Side-chain substitutions in a nanobody against a Myxococcaceae JAB domain-containing protein

Target, the JAB domain-containing protein: MACPLPSASAPALYVSDGYRVRLAPGVLAKALRLARVRAPLETGGLLLGAVVDGEAHVLAITGPGRRAVRGRVGFAADRVRDNRLLGRVSPCLRYLGDWHTHPGGPARLSRTDEASVRETLNAERPEVLHLLLSGPSAMQGHVVASVFTAVCGEAAIRRMEVVL

Starting nanobody (VHH), the binder: QLQLVETGGGLVKPGGSLRLSCVVSGFTSSLASSAWVRQAPGKELEWVSYILPENDLIYYEDSVKGRFTISTDNAKNTLYLQMSSLKPEDTAVYYCARQADPMKDKFYWGQGTQVTVSS

Predicted structure:
């Protein structure tokens, strides 16, 4: 049983080579609020959501600190037992990738950023997303949202195109 | 060991209210999502609601919007479902779920609690 999606009246759509990513309306608003609180320092977190009908839906983000803990979670989870045949129900939200900010910086991933994105790829996660917010040092006024995809076995991290 | 225990079900008249509780014991990630799912007699499983950490995103099934409220109490490691304006169609076994690790594609479930809405 697939996870139901919240109603989204005008999600931003990003595309690359037929692959489609939708950002729920509140995602960018929250990322901007978090960016402004931390400016001129960088901040970031996780992108959470679901893949439905071949489209990735980013439904939520976490703030700073959440990126640091994601590597510790798996150990405790391995001790849990299923107690029902309900194990066929898919989780509503899972990790899709990361986001971060470039206050006073370019709308491009640095070499360090690209390395960090690639480190999240593995056999269980052959594709990840990255959302970059870039703009003035205060992150007010003209702020650009850029979405990238990284795929196992591909050298280039690809910028996705927004569909208007 | 992660365990989930639902309580608060019972028999209630139409228009009544109940609050379901799901106590989670053991370790879970601060990134874990939580959910309620129900199964009415002779029916398939149905999503009721889910909630992200920090209450950033909440989903409700259309049939329960405005009547049910999902919430968490992190200090008590407890998930709640406040049900109001109950209808006979809400009669079901209600299961709580906790995703222990968003890096893994797995929910963990309680045993369920029966809710019966009848005159």
């Amino acid at each position: 049983m697939a996870c139901p999606l919240p109603s989204a009246s005008a999600p931003a759509l990003y595309v690359s080579d037929g692959y489609r990513v939708r950002l729920a309306p509140g995602v960018l608003a929250k990322a901007l609020r978090l960016a402004r609180v931390r400016a001129p320092l960088e901040t970031g977190g996780l992108l959470l959501g679901a893949v439905v009908d071949g489209e990735a839906h980013v439904l939520a983000i976490t703030g700073p600190g959440r990126r640091a803990v994601r590597g510790r979670v798996g150990f405790a989870a391995d001790r849990v037992r299923d107690n029902r045949l309900l194990g066929r129900v898919s989780p509503c939200l899972r990790y899709l990738g990361d986001w971060h900010t470039h206050p006073g910086g370019p709308a491009r991933l640095s070499r360090t950023d690209e390395a960090s994105v690639r480190e999240t790829l593995n056999a269980e996660r052959p594709e990840v997303l990255h959302l970059l917010l870039s703009g003035p040092s205060a992150m007010q006024g003209h702020v650009v949202a850029s979405v990238f995809t990284a795929v196992c076995g591909e050298a280039a991290i690809r910028r996705m195109e927004v569909v208007l | 060991q992660l365990q989930l225990v639902e309580t608060g079900g019972g028999l209630v008249k139409p228009g009544g209210s109940l609050r379901l509780s799901c106590v989670v014991s053991g370790f879970t990630s601060s990134l874990a999502s939580s959910a309620w799912v129900r199964q009415a007699p002779g029916k398939e499983l149905e999503w009721v609601s889910y909630i992200l950490p920090e209450n950033d995103l909440i989903y409700y099934e259309d049939s329960v919007k405005g009547r049910f409220t999902i919430s968490t109490d992190n200090a008590k490691n407890t998930l709640y479902l406040q049900m109001s304006s109950l209808k006979p169609e809400d009669t079901a076994v209600y299961y709580c779920a906790r995703q222990a690790d968003p890096m893994k594609d797995k929910f963990y479930w309680g045993q369920g609690t029966q809710v019966t809405v009848s005159s």

The site includes the target's N-terminal segment, Met1 to Pro6, and a stretch from Asn83 to Tyr95 that runs through helix, loop and strand. The binder meets it with its three complementarity-determining regions (CDRs) and part of its framework. Residues are numbered sequentially along each chain, without an antibody numbering scheme.

Every structure and binding outcome here is predicted from a model of the interface, and none is measured. Each design is compared with the parent sequence, the best one so far, and only improvements are carried forward.

What happens when the binder's CDR2 takes N55V?

Prediction: The design outperforms the start in silico. Asn55 has no consistent partner, whereas Val55 rests against target Ala60, a pairing that plausibly suits a small nonpolar side chain. The binder also shifts: its Tyr50 gains target Leu93 and its Met103 backbone hydrogen-bonds to target Arg125, while contacts with target Cys3 and Pro6 are lost. N55V joins the parent sequence.

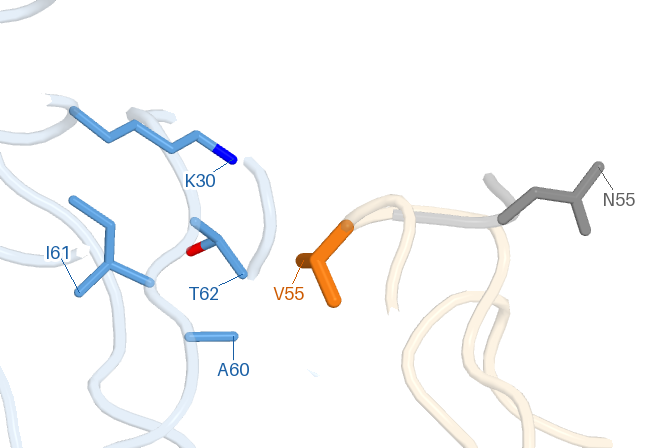
N55V near target Lys30, Ala60 and Thr62, with the old side chain (gray) overlaid on the new (orange) and target residues in blue. Dashes in these pictures mark polar contacts in a single prediction; the text goes by what most predictions agree on, which may be fewer bonds.

How does F27T in CDR1 fare?

Prediction: It is far less likely to bind, by the model. Binder Phe27 lies against target Gly71 and Arg72, which a short threonine probably cannot cover. The model finds no reliable placement for this design, so here and in similar cases the explanation is inferred from the parent's contacts.

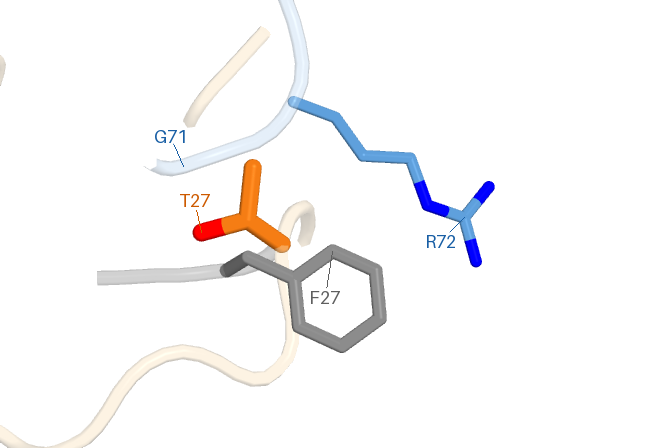
F27T overlaid on the parent's pose, beside target Gly71 and Arg72.

What is the effect of L31W/D101M/M103W, spanning CDR1 and CDR3?

Prediction: Predicted affinity is much lower, with no dependable pose. In the parent, binder Leu31 contacts target Thr62 and Arg66, Asp101 grazes target Ala68 and Val69, and Met103 meets target Ala68 and Tyr95. Two tryptophans may be too bulky, but no single substitution can be blamed.

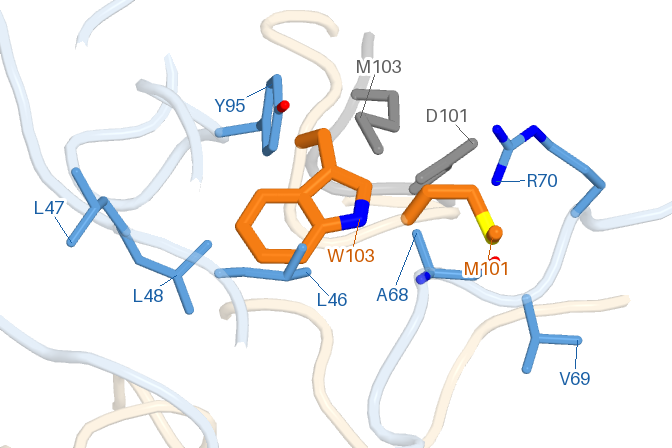
M103W and D101M on the parent's pose, near target Leu46, Ala68, Val69 and Tyr95.

How does S33M change the outlook?

Prediction: This CDR1 substitution is predicted to be very harmful. Binder Ser33 already touches target Leu93. Methionine suits leucine chemically, but there may be no room for its length, and the model cannot settle on a complex.

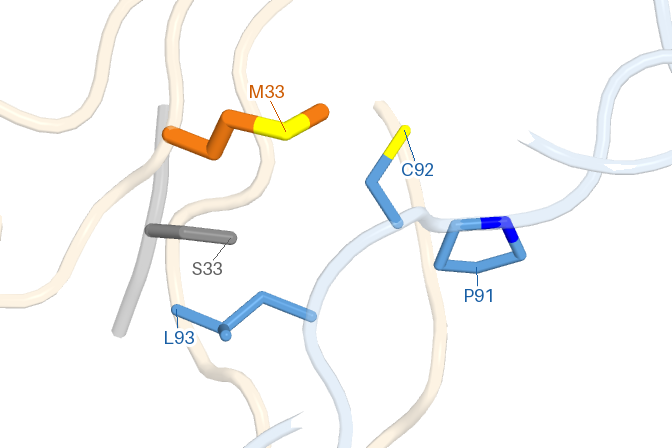
S33M beside target Pro91, Cys92 and Leu93.

What about S29Y, in the same loop?

Prediction: The design underperforms by a wide margin in silico, and its placement is uncertain. Binder Ser29 sits against target Val69, where a large aromatic ring could crowd the target's loop.

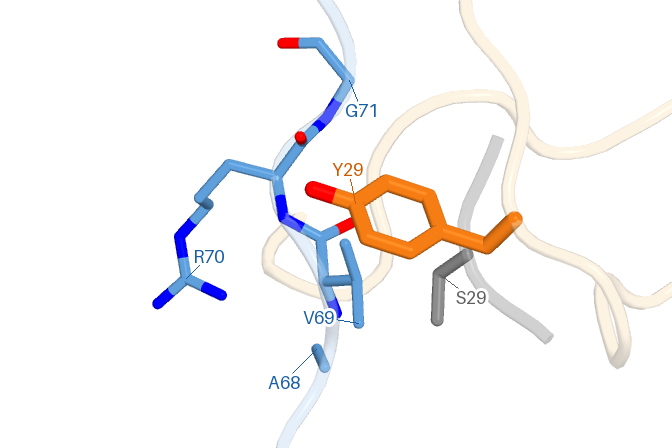
S29Y on the parent's pose, alongside target Ala68 to Gly71.

How does Y50W/M103F/Y108H compare with the parent sequence?

Prediction: The combination is predicted to be harmless but no real help, so the parent stays. In CDR2, Trp50 keeps target Cys92 but loses the tyrosine's contacts with target Pro4 and Leu93, including a hydrogen bond to the Pro4 backbone. In CDR3, Phe103 trades target Ala68 for Leu46 while keeping Tyr95 and Arg125, and His108 meets target Phe75 where Tyr108 only brushes target Asp78. Gains and losses may cancel.

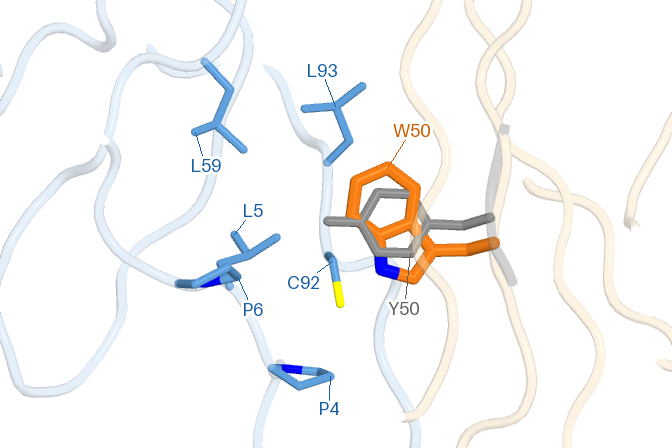
Y50W among target Pro4, Cys92 and Leu93.

What follows from F27Q/S29L/D105Y?

Prediction: By the model, binding becomes far less likely, and no convincing complex forms. The design removes the binder's Phe27 ring from target Gly71 and Arg72, enlarges the residue beside target Val69, and gives up the salt bridge from Asp105 to target Arg94. Any of these could contribute.

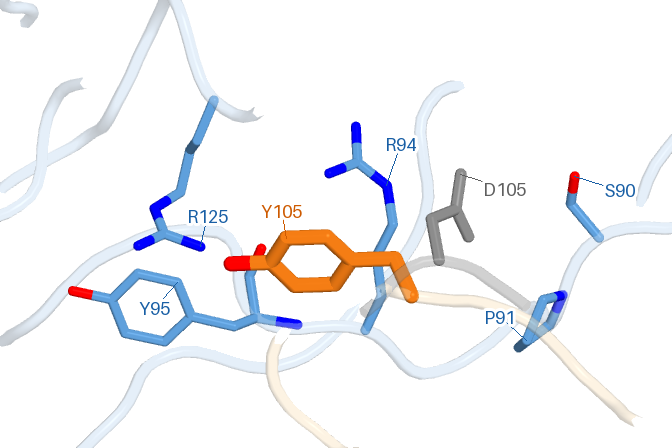
D105Y on the parent's pose, near target Pro91, Arg94 and Arg125.

What does V55D do in CDR2?

Prediction: It sharply lowers predicted affinity and leaves the pose unresolved. Binder Val55 makes a nonpolar contact with target Ala60. An aspartate there would probably have to shed water from its charge, with nothing in return from alanine's methyl group.

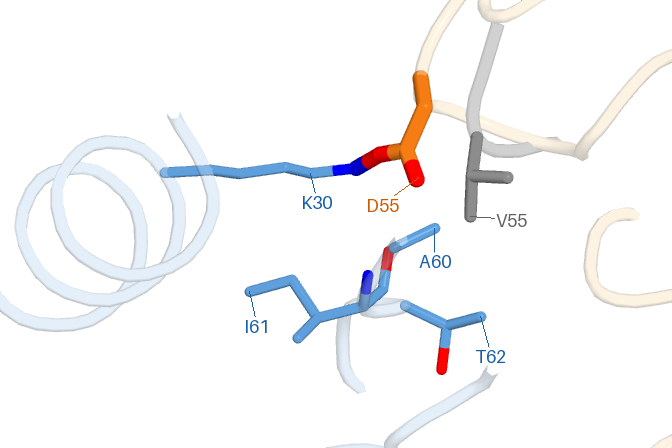
V55D near target Lys30, Ala60 and Thr62.

How does CDR3 respond to Q99D?

Prediction: The design greatly underperforms its parent in silico, with no trustworthy placement. Binder Gln99 leans on target Pro91 and hydrogen-bonds to the backbone of target Leu93. Aspartate is shorter, is charged and lacks the amide's hydrogen-bond donor, so it probably cannot reproduce that arrangement.

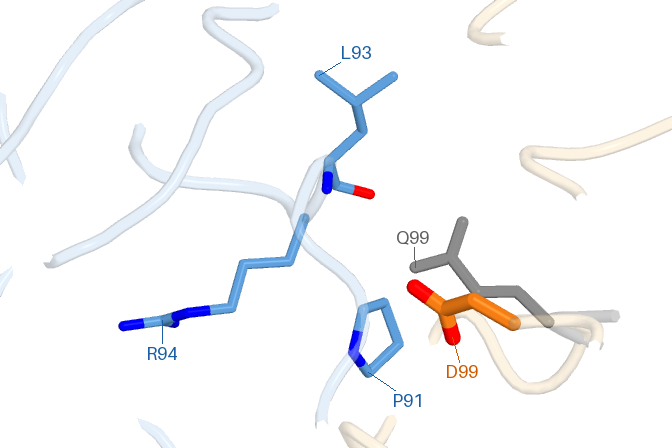
Q99D on the parent's pose, with target Pro91, Leu93 and Arg94.

What comes of exchanging isomers in CDR2, with L52I?

Prediction: The exchange is predicted to be strongly harmful, and the binder is no longer placed reliably. Its Leu52 contacts target Leu93. Isoleucine is similarly hydrophobic but branches nearer the backbone, suggesting that shape matters here.

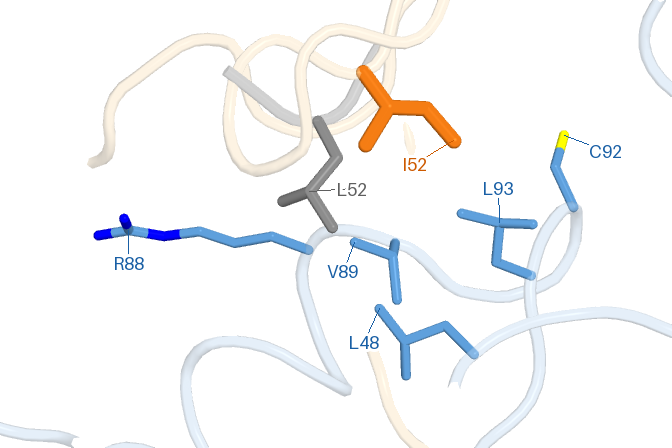
L52I near target Leu48, Cys92 and Leu93.

Where does L57M, also in CDR2, leave the design?

Prediction: Predicted affinity is lower. Binder Leu57 touches target Leu59 and Leu93, whereas Met57 lies against target Pro6 instead. Binder Ser33 and Tyr50 also lose target Leu93, and binder Leu31 loses target Arg66. The branched leucine seems to hold a hydrophobic cluster together better than flexible methionine does.

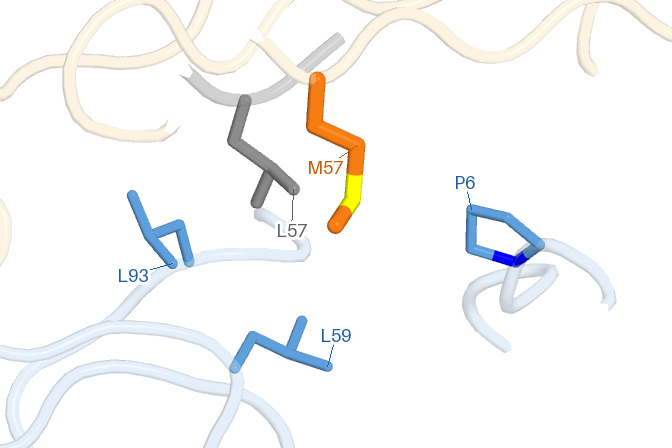
L57M with target Pro6, Leu59 and Leu93.

What is expected of Y59I?

Prediction: The model rates it much less likely to bind and gives it no clear pose. Binder Tyr59, in CDR2, covers target Pro4 and Leu5. Aromatic rings often stack well on proline, and isoleucine's lack of a flat face may explain the loss.

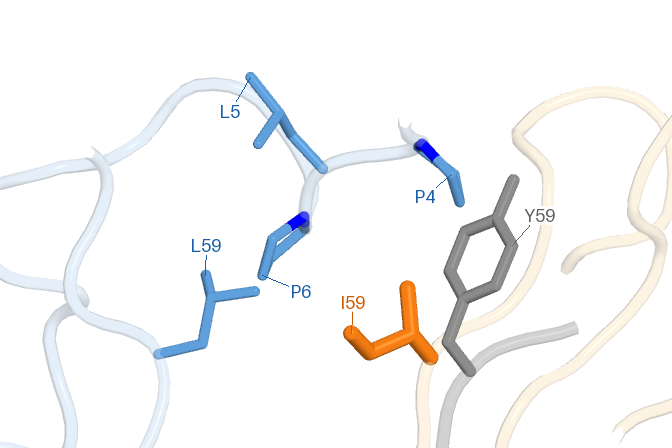
Y59I beside target Pro4, Leu5 and Pro6.

How does F107L in CDR3 perform?

Prediction: It underperforms severely in silico, with the complex left uncertain. Binder Phe107 spans target Val89, Ser90 and Pro91. Leucine remains nonpolar but probably covers too little of this loop.

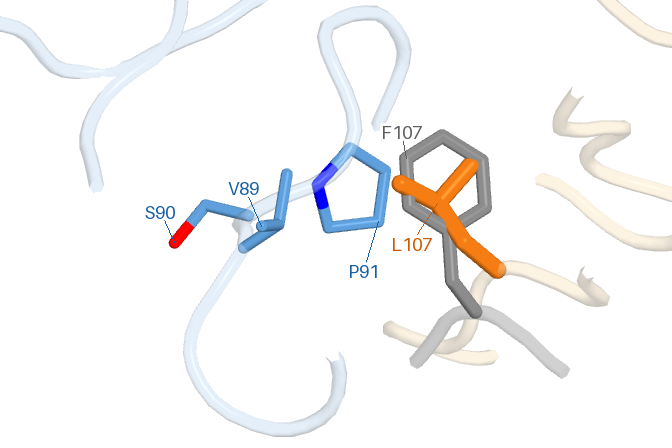
F107L against target Val89, Ser90 and Pro91.

What happens with Y50R in CDR2?

Prediction: Predicted affinity falls steeply, and no credible pose emerges. Binder Tyr50 hydrogen-bonds to the target's Pro4 backbone while nestling among target Pro4, Cys92 and Leu93. Arginine can donate hydrogen bonds, but its charge is probably unwelcome among these nonpolar neighbors.

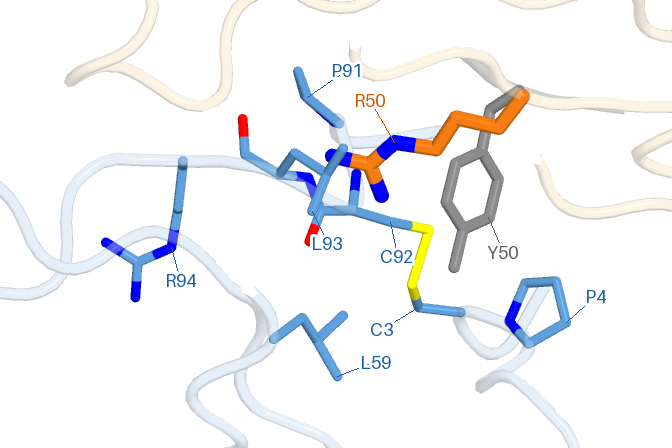
Y50R on the parent's pose, among target Pro4, Cys92 and Leu93.

What does the model make of Y59V?

Prediction: The substitution is predicted to be very harmful, again without a settled pose. Valine offers target Pro4 and Leu5 even less surface than isoleucine. Together, the two results suggest that binder position 59 needs the reach or flatness of its ring.

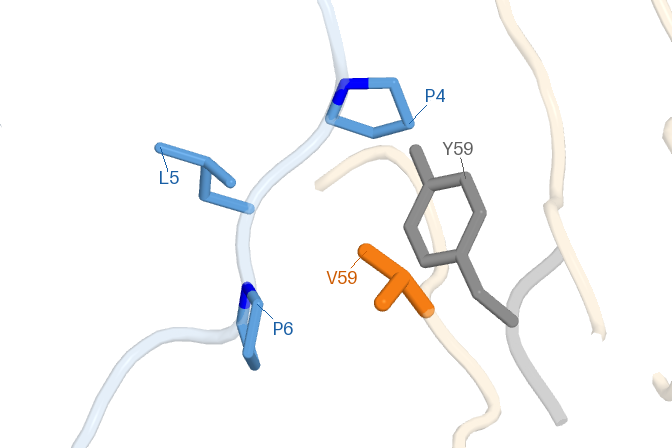
Y59V beside target Pro4, Leu5 and Pro6.

And how does Y50L fare?

Prediction: Binding is far less likely, by the model, which cannot place the design with confidence. Leucine carries no charge, so nonpolar character alone seems insufficient beside target Pro4, Cys92 and Leu93. The only tolerated replacement is tryptophan, albeit alongside other substitutions, which points to a need for an aromatic ring.

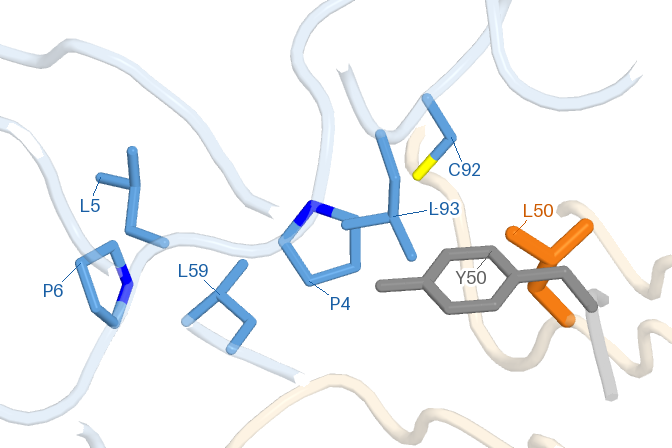
Y50L among target Pro4, Cys92 and Leu93.

What is the effect of P102I in CDR3?

Prediction: Predicted affinity is higher. Like the proline, binder Ile102 makes a backbone-to-backbone hydrogen bond with target Tyr95, and it adds packing against target Leu93 and Arg94. The gain probably comes from burying more surface while preserving that bond. The parent sequence now carries N55V/P102I.

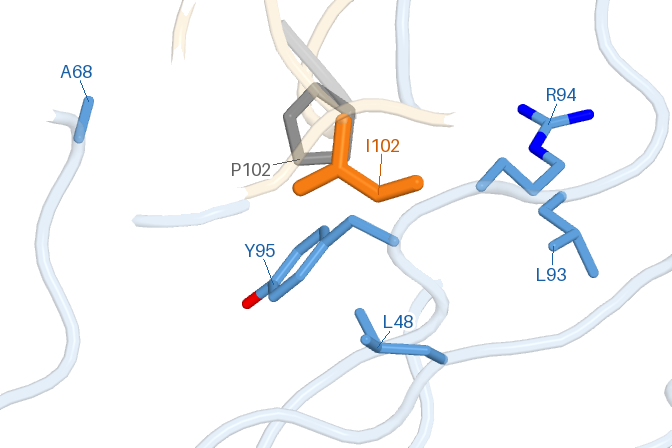
P102I with target Leu48, Leu93, Arg94 and Tyr95.

How does S29T/M103F/D105N compare with that parent?

Prediction: It outperforms the parent in silico, and all three substitutions are kept. Binder Thr29 only skims target Ala68, which Ser29 contacts more fully. Phe103 stays on target Tyr95 but lacks the backbone hydrogen bond that Met103 makes to target Arg125. Asn105 gives up the salt bridge to target Arg94 for glancing contacts. Elsewhere, binder Ile102 gains packing against target Tyr95, and binder Leu31 loses target Thr62. These changes are mostly losses and do not readily explain the improvement, nor can any one substitution take the credit.

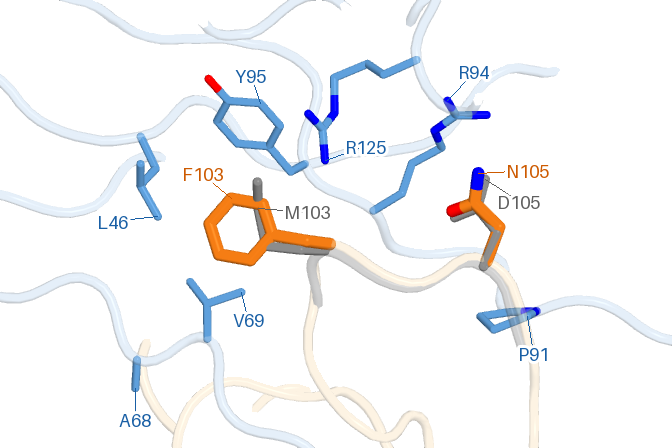
M103F and D105N near target Pro91, Arg94, Tyr95 and Arg125.

The best design overall carries S29T/N55V/P102I/M103F/D105N and far outperforms the start in silico, with a confidently modeled interface.

Its sequence: QLQLVETGGGLVKPGGSLRLSCVVSGFTTSLASSAWVRQAPGKELEWVSYILPEVDLIYYEDSVKGRFTISTDNAKNTLYLQMSSLKPEDTAVYYCARQADIFKNKFYWGQGTQVTVSS

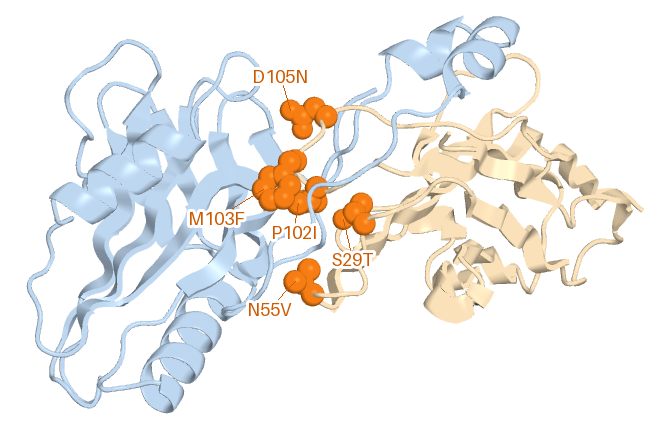
The whole final complex, with the target in pale blue, the binder in pale orange and side chains that differ from the start as orange spheres.

Against this target, the predictions favor a closely fitted, largely nonpolar surface centered on target Leu93. The binder surrounds that residue with a small Ser33, an aromatic Tyr50, leucines at 52 and 57, and Ile102, while its Val55 covers target Leu48 and Ala60. Rings are favored at binder Tyr59, over target Pro4 and Leu5, and at binder Phe107, over target Val89 to Pro91. Binder Phe27 also appears worth keeping, although it is not among the final contacts.

Hydrogen bonds to the target's backbone accompany this packing, from binder Tyr50, Gln99 and the main chain of Ile102. Framework Trp47 and Trp109 add both kinds of contact, though no substitution tests them. The salt bridge to target Arg94 appears dispensable, at least in the final combination.

The predictions disfavor charge at binder positions 50, 55 and 99, bulky side chains at 29 and 33, and smaller nonaromatic replacements at 27, 50, 59 and 107. Even conservative changes to the binder's Leu52 and Leu57 lower predicted affinity, so the favored side chains match this surface in shape as well as in hydrophobicity.